Side-chain substitutions in a minibinder against an SprT-like domain-containing protein

The target is an SprT-like domain-containing protein. Its site is largely helical, with aromatic and aliphatic side chains bordered by polar loops, and the 79-residue minibinder meets it with helices 1 and 3. All structures are predicted, and every binding outcome is computed from them rather than measured.

Target sequence: MIYTINDVDASLVEKKKYLEKVFEISLDEIFVNVLSKDEFSKLNKSAWVIGFSFPKENMVFIIEQEHSGRSYEEWLKVIVHEMVHLYYYKKFRTAQPRWFFEGLACYLANQKKKDSKIELKDLIRFFSEDNADTEVYTKGYTVIKKMLE

Starting binder sequence: NRRDRDDRDRDRDRRRLIDEAFIAVFELLLEIKDKGTKEDFDKVEDEIPKYMGDFDEETVRRFIKTLKFLIHLYEEKRQ

The two are predicted to dock like this:
């Protein structure tokens, strides 16, 4: 079922305002398509994926919170994460480099990850290799945090 | 298919080169972030094209835009 961000949770309207300030661009109304477990399973996404962005329609897709394995608060952070992707793509017309794309989204959505104790030069070398998809979130977050804090 | 394989290899090589360029510029930024002047950040921006010489104009423009955003975001947090 398709909702406005305000209909999902009013806090998402405040997050939209924040992201428009950060990216210095605006988007029209953002919609959230909340999918049933069966609907989401048909999309053949990786097992850890519960949501994704669709920039063409200014839309976030997400599985029902009850079937996400996430608390309501963490479920909302996934929506904000995908909203960051909408702004990122509008501004840059790319999802690369992927560690920056995902790390920035985690950081701005306040999806805190474990701090890496790896030196930055080792993180950078790690990202230049073909790596497992899940590490991009943790190490991307760490690099963004190191730069901005 | 050979054509599909060649496309995948080309895409992987392109992503690697973009990552390497981004990483190289990011290292320069980290060297100056706490002590750098506006002029120091401008110099880093001027160095960006040296890392992007083999890319098409559209890719270079997108990459430069992304890096300028990161520099701007850092400058905003410093204040």
């Amino acid at each position: 079922m398709i909702y406005t961000i305000n209909d999902v949770d009013a806090s998402l309207v405040e997050k939209k305002k924040y992201l428009e300030k950060v990216f210095e661009i605006s988007l029209d109304e953002i919609f959230v398509n909340v999918l049933s477990k069966d609907e989401f399973s048909k999309l053949n996404k990786s097992a850890w994926v519960i949501g994704f962005s669709f920039p063409k329609e200014n839309m976030v897709f997400i599985i029902e919170q009850e079937h996400s394995g996430r608390s309501y608060e963490e479920w909302l952070k996934v929506i904000v994460h995908e909203m960051v992707h909408l702004y990122y793509y509008k501004k840059f017309r790319t999802a690369q480099p992927r560690w920056f794309f995902e790390g920035l989204a985690c950081y701005l959505a306040n999806q805190k990850k474990k701090d890496s104790k790896i030196e930055l030069k080792d993180l950078i070398r790690f990202f230049s290799e073909d790596n497992a998809d899940t590490e991009v979130y943790t190490k991307g977050y760490t690099v963004i945090k190191k730069m901005l804090e | 298919n050979r054509r599909d394989r060649d496309d995948r290899d080309r895409d992987r090589d392109r992503r690697r080169l973009i990552d390497e360029a981004f990483i190289a510029v990011f290292e320069l930024l980290l060297e100056i972030k706490d002590k750098g002047t506006k002029e120091d950040f401008d110099k880093v921006e001027d160095e960006i094209p040296k890392y992007m010489g083999d890319f098409d104009e559209e890719t270079v423009r997108r990459f430069i835009k992304t890096l300028k955003f990161l520099i701007h975001l850092y400058e905003e947090k410093r204040q």

Each mutant is built on, and compared with, the best design so far, called the working design. Substituted residues belong to the binder, and the partners they contact belong to the target.

(1) The first mutant is I18L/F22R/L29K/L73A. Phe22 rests on Pro97 and Trp99, Leu29 on Met147 and Leu73 on Leu148, while Ile18 has no steady partner. Introducing these substitutions lowers predicted affinity, and no reliable complex emerges. Two nonpolar contact residues become charged and a third is shortened, any of which could be responsible.

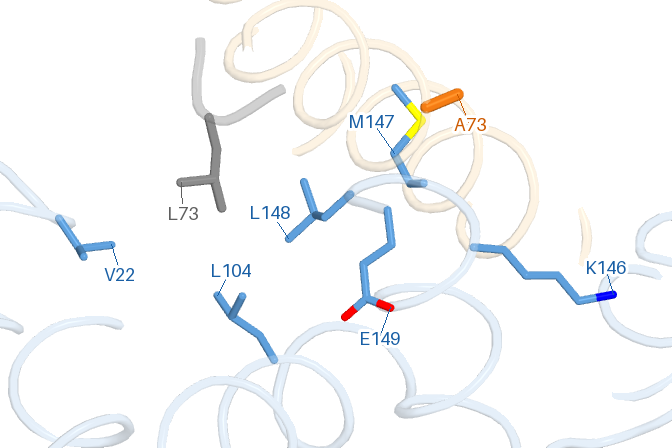
L73A overlaid on the starting pose near target Val22, Met147 and Leu148, with the old side chain gray, the new one orange and target residues blue. Only one of the repeated predictions is pictured each time, with dashes for its possible hydrogen bonds; only those that persist from model to model count as bonds in the text.

(2) E20D/F26S/T66E/F69Y alters both helices. Phe26 lies against Trp99, Val143 and Met147, Thr66 against Phe92 and Phe100, and Phe69 among target Val22, Phe23, Lys91 and Phe92; Glu20 makes no steady contact. The mutant behaves as a poorer binder in prediction, with an uncertain placement. Three substitutions bring polar groups to a mostly nonpolar surface, where shedding water is probably costly.

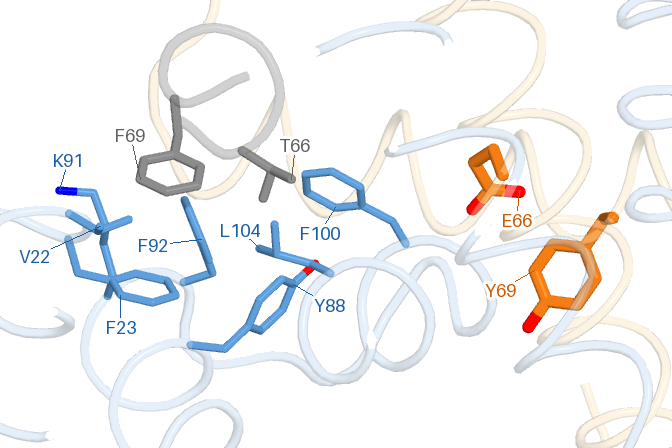
F69Y and T66E overlaid on the starting pose near target Phe23, Phe92 and Phe100.

(3) R12V/I23Q/F26Y/F69E changes the same two phenylalanines, along with Ile23, which touches Ile124, and Arg12, which has no steady partner. Together these weaken predicted binding and leave the pose unresolved. A carboxylate in the hydrophobic surroundings of binder position 69 is a plausible liability, though it is not tested alone.

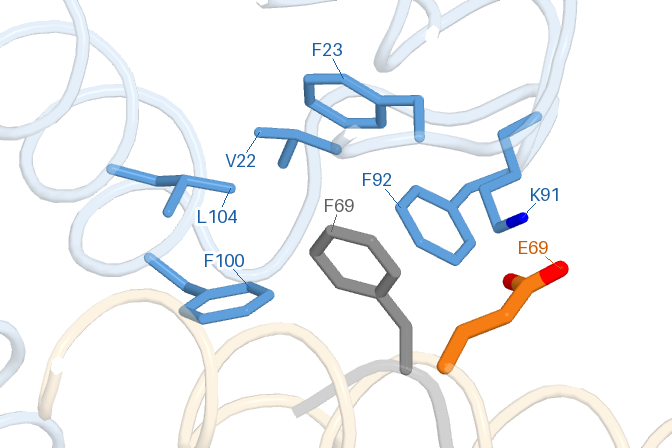
F69E overlaid on the starting pose among target Val22, Phe23, Lys91 and Phe92.

(4) Y74F removes the hydroxyl from a helix 3 ring that lies against Met147 and Leu148. Predicted affinity goes up, and the mutant becomes the working design. Phe74 keeps the Met147 contact and adds none, so the contacts do not explain the gain. A ring without a hydroxyl may simply be easier to bury here.

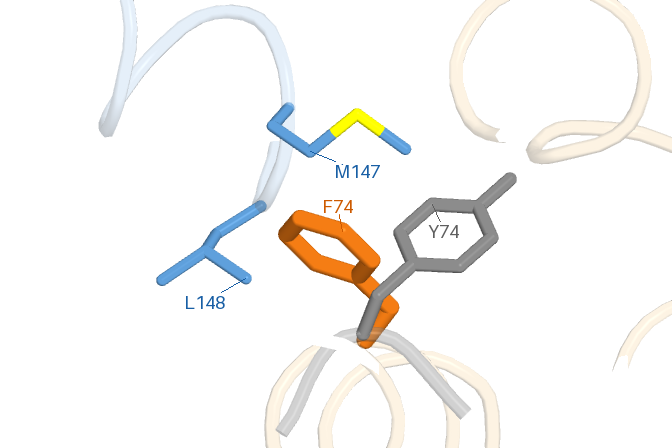
Y74F beside target Met147 and Leu148.

(5) In N1H/E20A/K33R/F69L, Asn1 has no steady partner, Glu20 now touches Ile124, and Lys33 lies on Met147 and hydrogen-bonds to the Lys146 backbone. Phe69 has added Phe100 to its neighbours. Introducing the set sharply lowers predicted affinity, and the binder cannot be placed reliably. Leucine may fill the space of Phe69 poorly, or arginine may disturb the backbone bond.

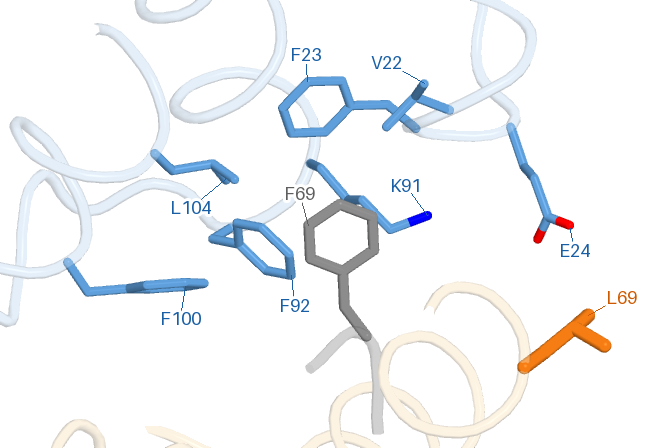
F69L overlaid on the working design's pose near target Phe23, Phe92 and Phe100.

(6) F26Y adds a hydroxyl to the ring held among Trp99, Leu120, Val143 and Met147. The mutant behaves as a severely compromised binder in the model, with no dependable pose. The pocket probably offers the hydroxyl neither room nor a partner. This substitution alone could account for the loss in mutant 3.

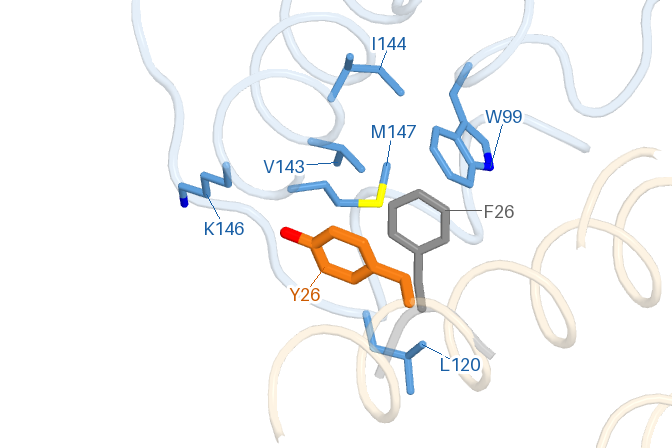
F26Y among target Trp99, Leu120, Val143 and Met147.

(7) D19E/I23L/L29V/K33R makes conservative exchanges along helix 1. Asp19 grazes Pro97, Trp99 and Phe127, Ile23 meets Leu120, Leu123 and Ile124, Leu29 now lacks a steady partner, and Lys33 bonds to the Lys146 backbone. The combination greatly weakens predicted binding, and no trustworthy pose results. Shape may matter as much as chemical class here. K33R recurs from mutant 5, but is isolated in neither.

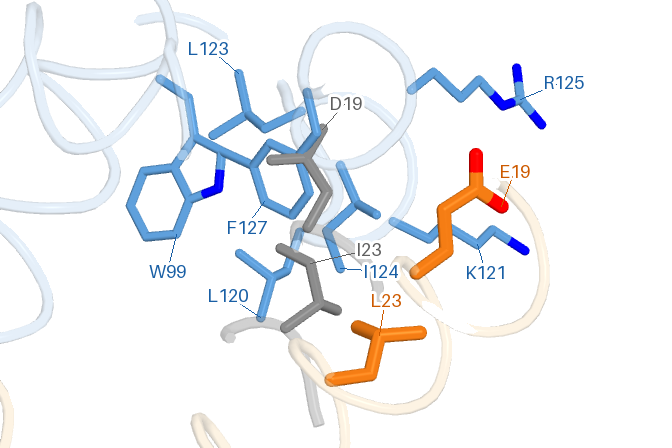
I23L and D19E near target Trp99, Leu120, Ile124 and Phe127.

(8) H72N replaces a histidine that only brushes Glu24 in the working design. Predicted affinity falls steeply, and the model settles on no clear pose. So faint a contact does not explain the loss. Asparagine favors helices less than histidine does and might unsettle helix 3.

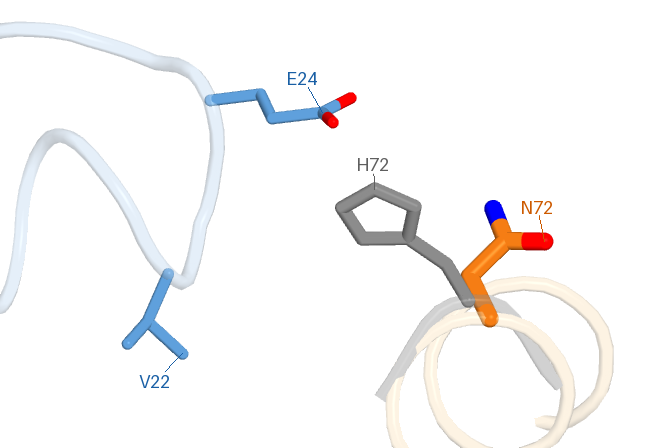
H72N near target Val22 and Glu24.

(9) F26W places a larger ring where phenylalanine meets Trp99, Leu120, Val143 and Met147. Introducing it markedly lowers predicted affinity and leaves the binder's position uncertain. Taken with F26Y, this suggests a pocket closely fitted to phenylalanine, intolerant of extra bulk or polarity.

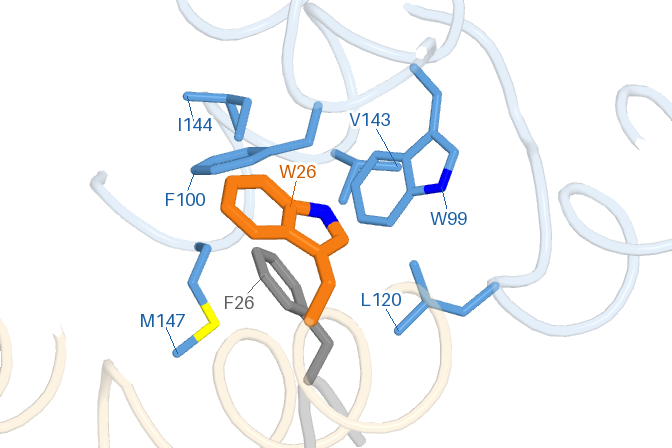
F26W overlaid on the working design's pose among target Trp99, Leu120, Val143 and Met147.

(10) R15K/L29M/F69L/K77L again changes Phe69, which lies by target Phe23, Phe92 and Phe100. Arg15 touches Gln96 and forms a salt bridge with Asp130, Lys77 rests on Leu148, and Leu29 has no steady contact. The mutant is predicted to be a much poorer binder, without a reliable pose. F69L, shared with mutant 5, is a suspect, but the blame cannot be apportioned.

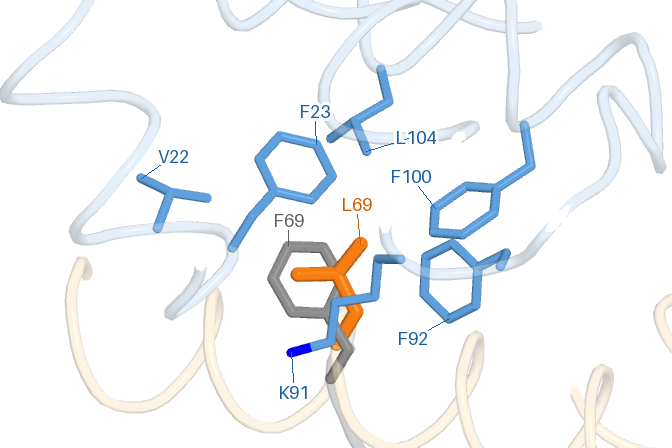
F69L among target Val22, Phe23, Phe92 and Phe100.

(11) E20F/I23F/K65W/T66V introduces three aromatic rings and a valine. Glu20 and Ile23 both touch Ile124, Lys65 hydrogen-bonds to the Lys91 backbone and lies on Phe92, and Thr66 meets Phe92 and Phe100. These substitutions weaken predicted binding considerably, and no convincing complex forms. The rings may crowd the interface, and tryptophan is unlikely to reproduce the lysine's hydrogen bond.

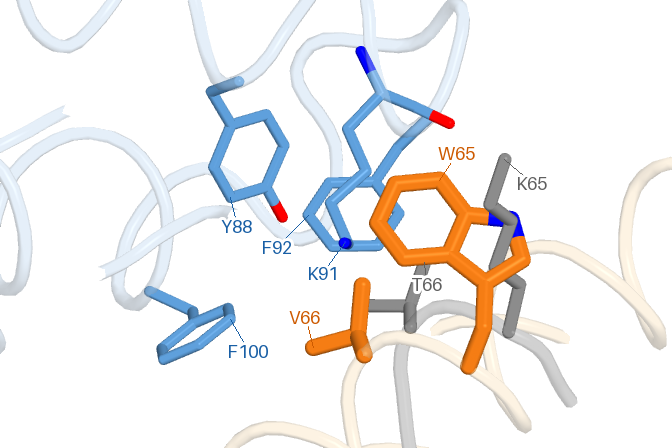
K65W and T66V overlaid on the working design's pose near target Lys91, Phe92 and Phe100.

(12) R15Q neutralizes the arginine that touches Gln96 and pairs with Asp130. Predicted affinity goes down, and the pose becomes uncertain. Glutamine is shorter and cannot form a salt bridge, which suggests that this peripheral charge pair helps hold helix 1 in place.

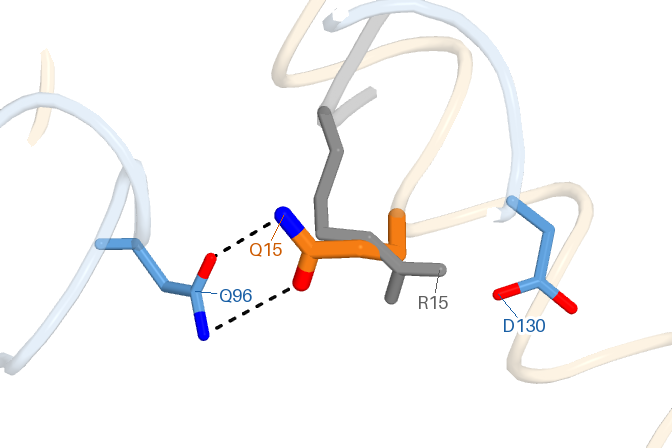
R15Q near target Gln96 and Asp130.

(13) In D19T/F22W/R62F/E76I, Asp19 grazes Pro97, Trp99 and Phe127, Phe22 rests on Pro97, Arg62 lies against Arg93, and Glu76 sits near the like-charged Glu24. Introducing all four raises predicted affinity, and they join Phe74 in the working design. Thr19 now meets Ile124, Trp22 spans Pro97 and Trp99, Phe62 covers Phe92, Thr94 and Pro97, and Ile76 reaches Lys21 and Val22. Binder His72 gains hydrogen bonds to the backbone of target Lys21 and Val22, while binder Arg15, Ile23 and Thr66 lose touch with Gln96, Leu123 and Phe92, respectively. Broader nonpolar packing and the removal of like-charge pairings probably both help, though no substitution can be credited individually.

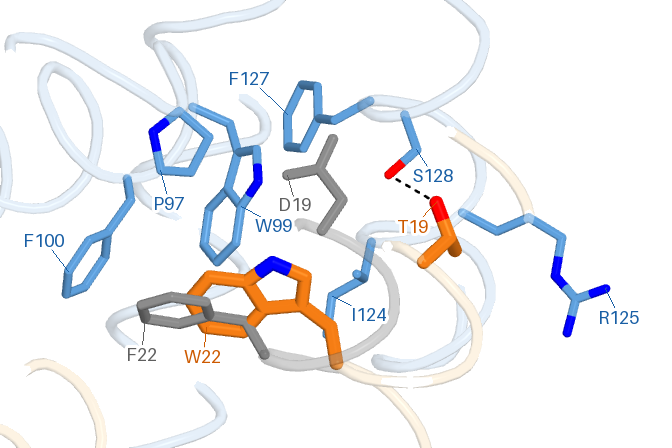
F22W and D19T near target Pro97, Trp99, Ile124 and Phe127.

(14) F69T shortens the side chain now surrounded by target Val22, Phe23, Lys91, Phe92, Phe100 and Leu104. The mutant behaves as a greatly compromised binder in prediction. Thr69 still touches Phe23 and Phe92 and hydrogen-bonds to Lys91, but no longer reaches Val22, Phe100 or Leu104. Binder His72 also loses its bond to the Val22 backbone. Contacts gained elsewhere, such as binder Leu73 with Leu108, apparently cannot make up for an underfilled pocket.

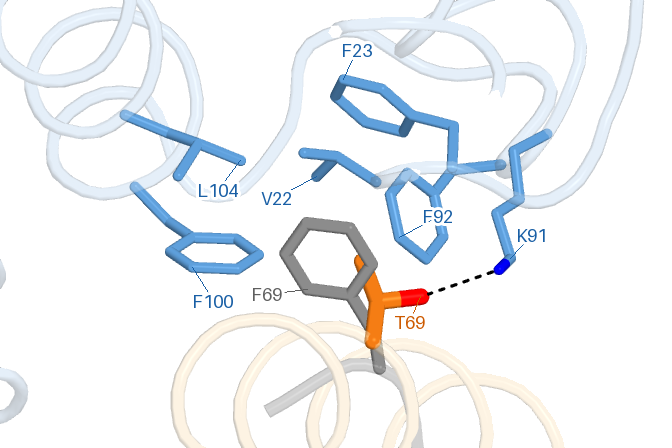
F69T among target Val22, Phe23, Lys91, Phe92, Phe100 and Leu104.

(15) E27Q removes a charge from a helix 1 residue with no steady target contact. It leaves predicted binding about as it is, and the working design keeps Glu27. Gln27 just brushes Leu120, and binder Lys77 picks up Leu148. The position probably lies too far toward the edge for its charge to matter much.

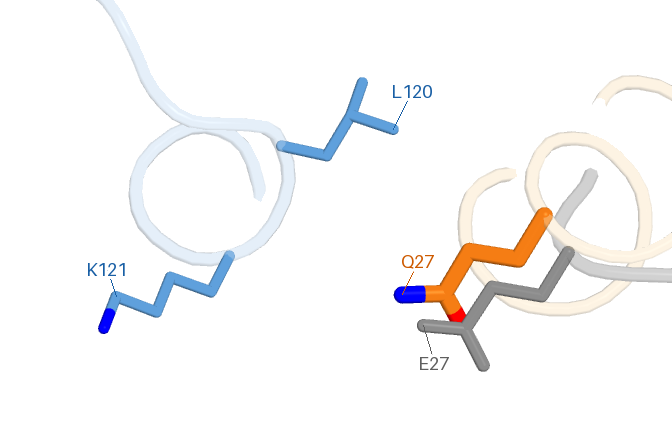
E27Q near target Leu120 and Lys121.

(16) E20S/F69N/L73V/K77V shortens four side chains. Phe69 fills its hydrophobic pocket, Leu73 bridges target Val22 and Leu148, Lys77 hydrogen-bonds to Tyr107, and Glu20 again has no steady partner. Predicted affinity drops heavily, with no dependable placement. A small polar residue at position 69 would be expected to do harm after F69T, and the valines may withdraw further contacts from helix 3.

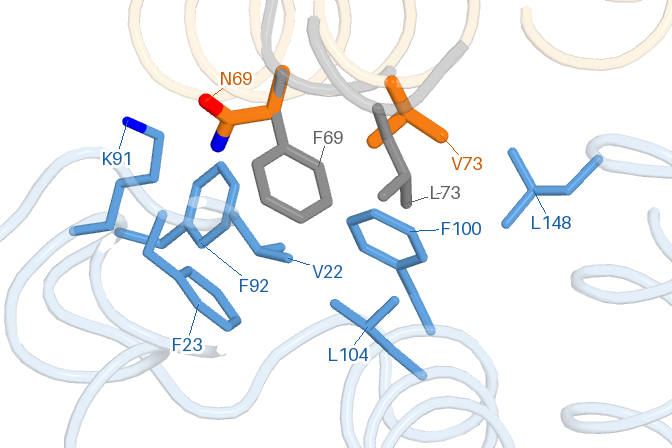
F69N and L73V overlaid on the working design's pose near target Val22, Phe23, Phe92 and Leu148.

(17) L29M replaces a helix 1 leucine that makes no steady target contact. Introducing it greatly raises predicted affinity, and the substitution is kept. Met29 reaches Met147, binder Ile23 gains Phe127, and binder Phe26 gains Leu123 and Lys146, although binder His72 loses its bond to the Val22 backbone. The longer, flexible side chain probably closes a gap and lets helix 1 sit more snugly. In mutant 10, any such benefit was presumably masked by the accompanying substitutions.

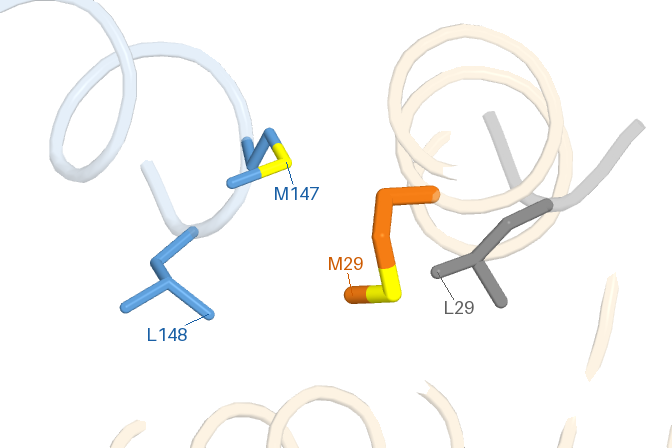
L29M beside target Met147 and Leu148.

The best design overall is mutant 17, which carries D19T/F22W/L29M/R62F/Y74F/E76I. Its interface is modelled with confidence, and it is predicted to bind far better than the starting design.

Final binder sequence: NRRDRDDRDRDRDRRRLITEAWIAVFELMLEIKDKGTKEDFDKVEDEIPKYMGDFDEETVRFFIKTLKFLIHLFEIKRQ

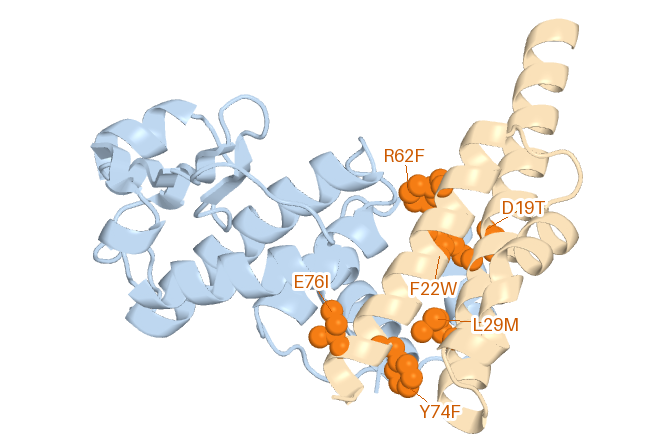
The final complex, with the target pale blue, the binder pale orange and side chains that differ from the start as orange spheres.

For this target, the predictions favor an interface built on two binder phenylalanines. Phe26 fits against target Val143 and Met147, where tyrosine and tryptophan are both disfavored. Phe69 fills the pocket around target Phe23, Phe92 and Leu104, and every mutant that replaces it fares worse, although only threonine is tested alone.

Around these anchors, the predictions favor nonpolar side chains that fit: Met29 and Phe74 by target Met147 and Leu148 and, as a group, Thr19, Trp22, Phe62 and Ile76. At the rim they favor keeping binder Arg15, paired with target Asp130, and binder His72, while position 27 accepts glutamate or glutamine. Binder Ile23, Lys33, Lys65, Thr66, Leu73 and Lys77 also make contacts and seem worth retaining, though they are changed only in combination. The main things to avoid are polar or charged groups in the hydrophobic pockets, any resizing of the two anchors and, more tentatively, like charges facing target Glu24 and Arg93.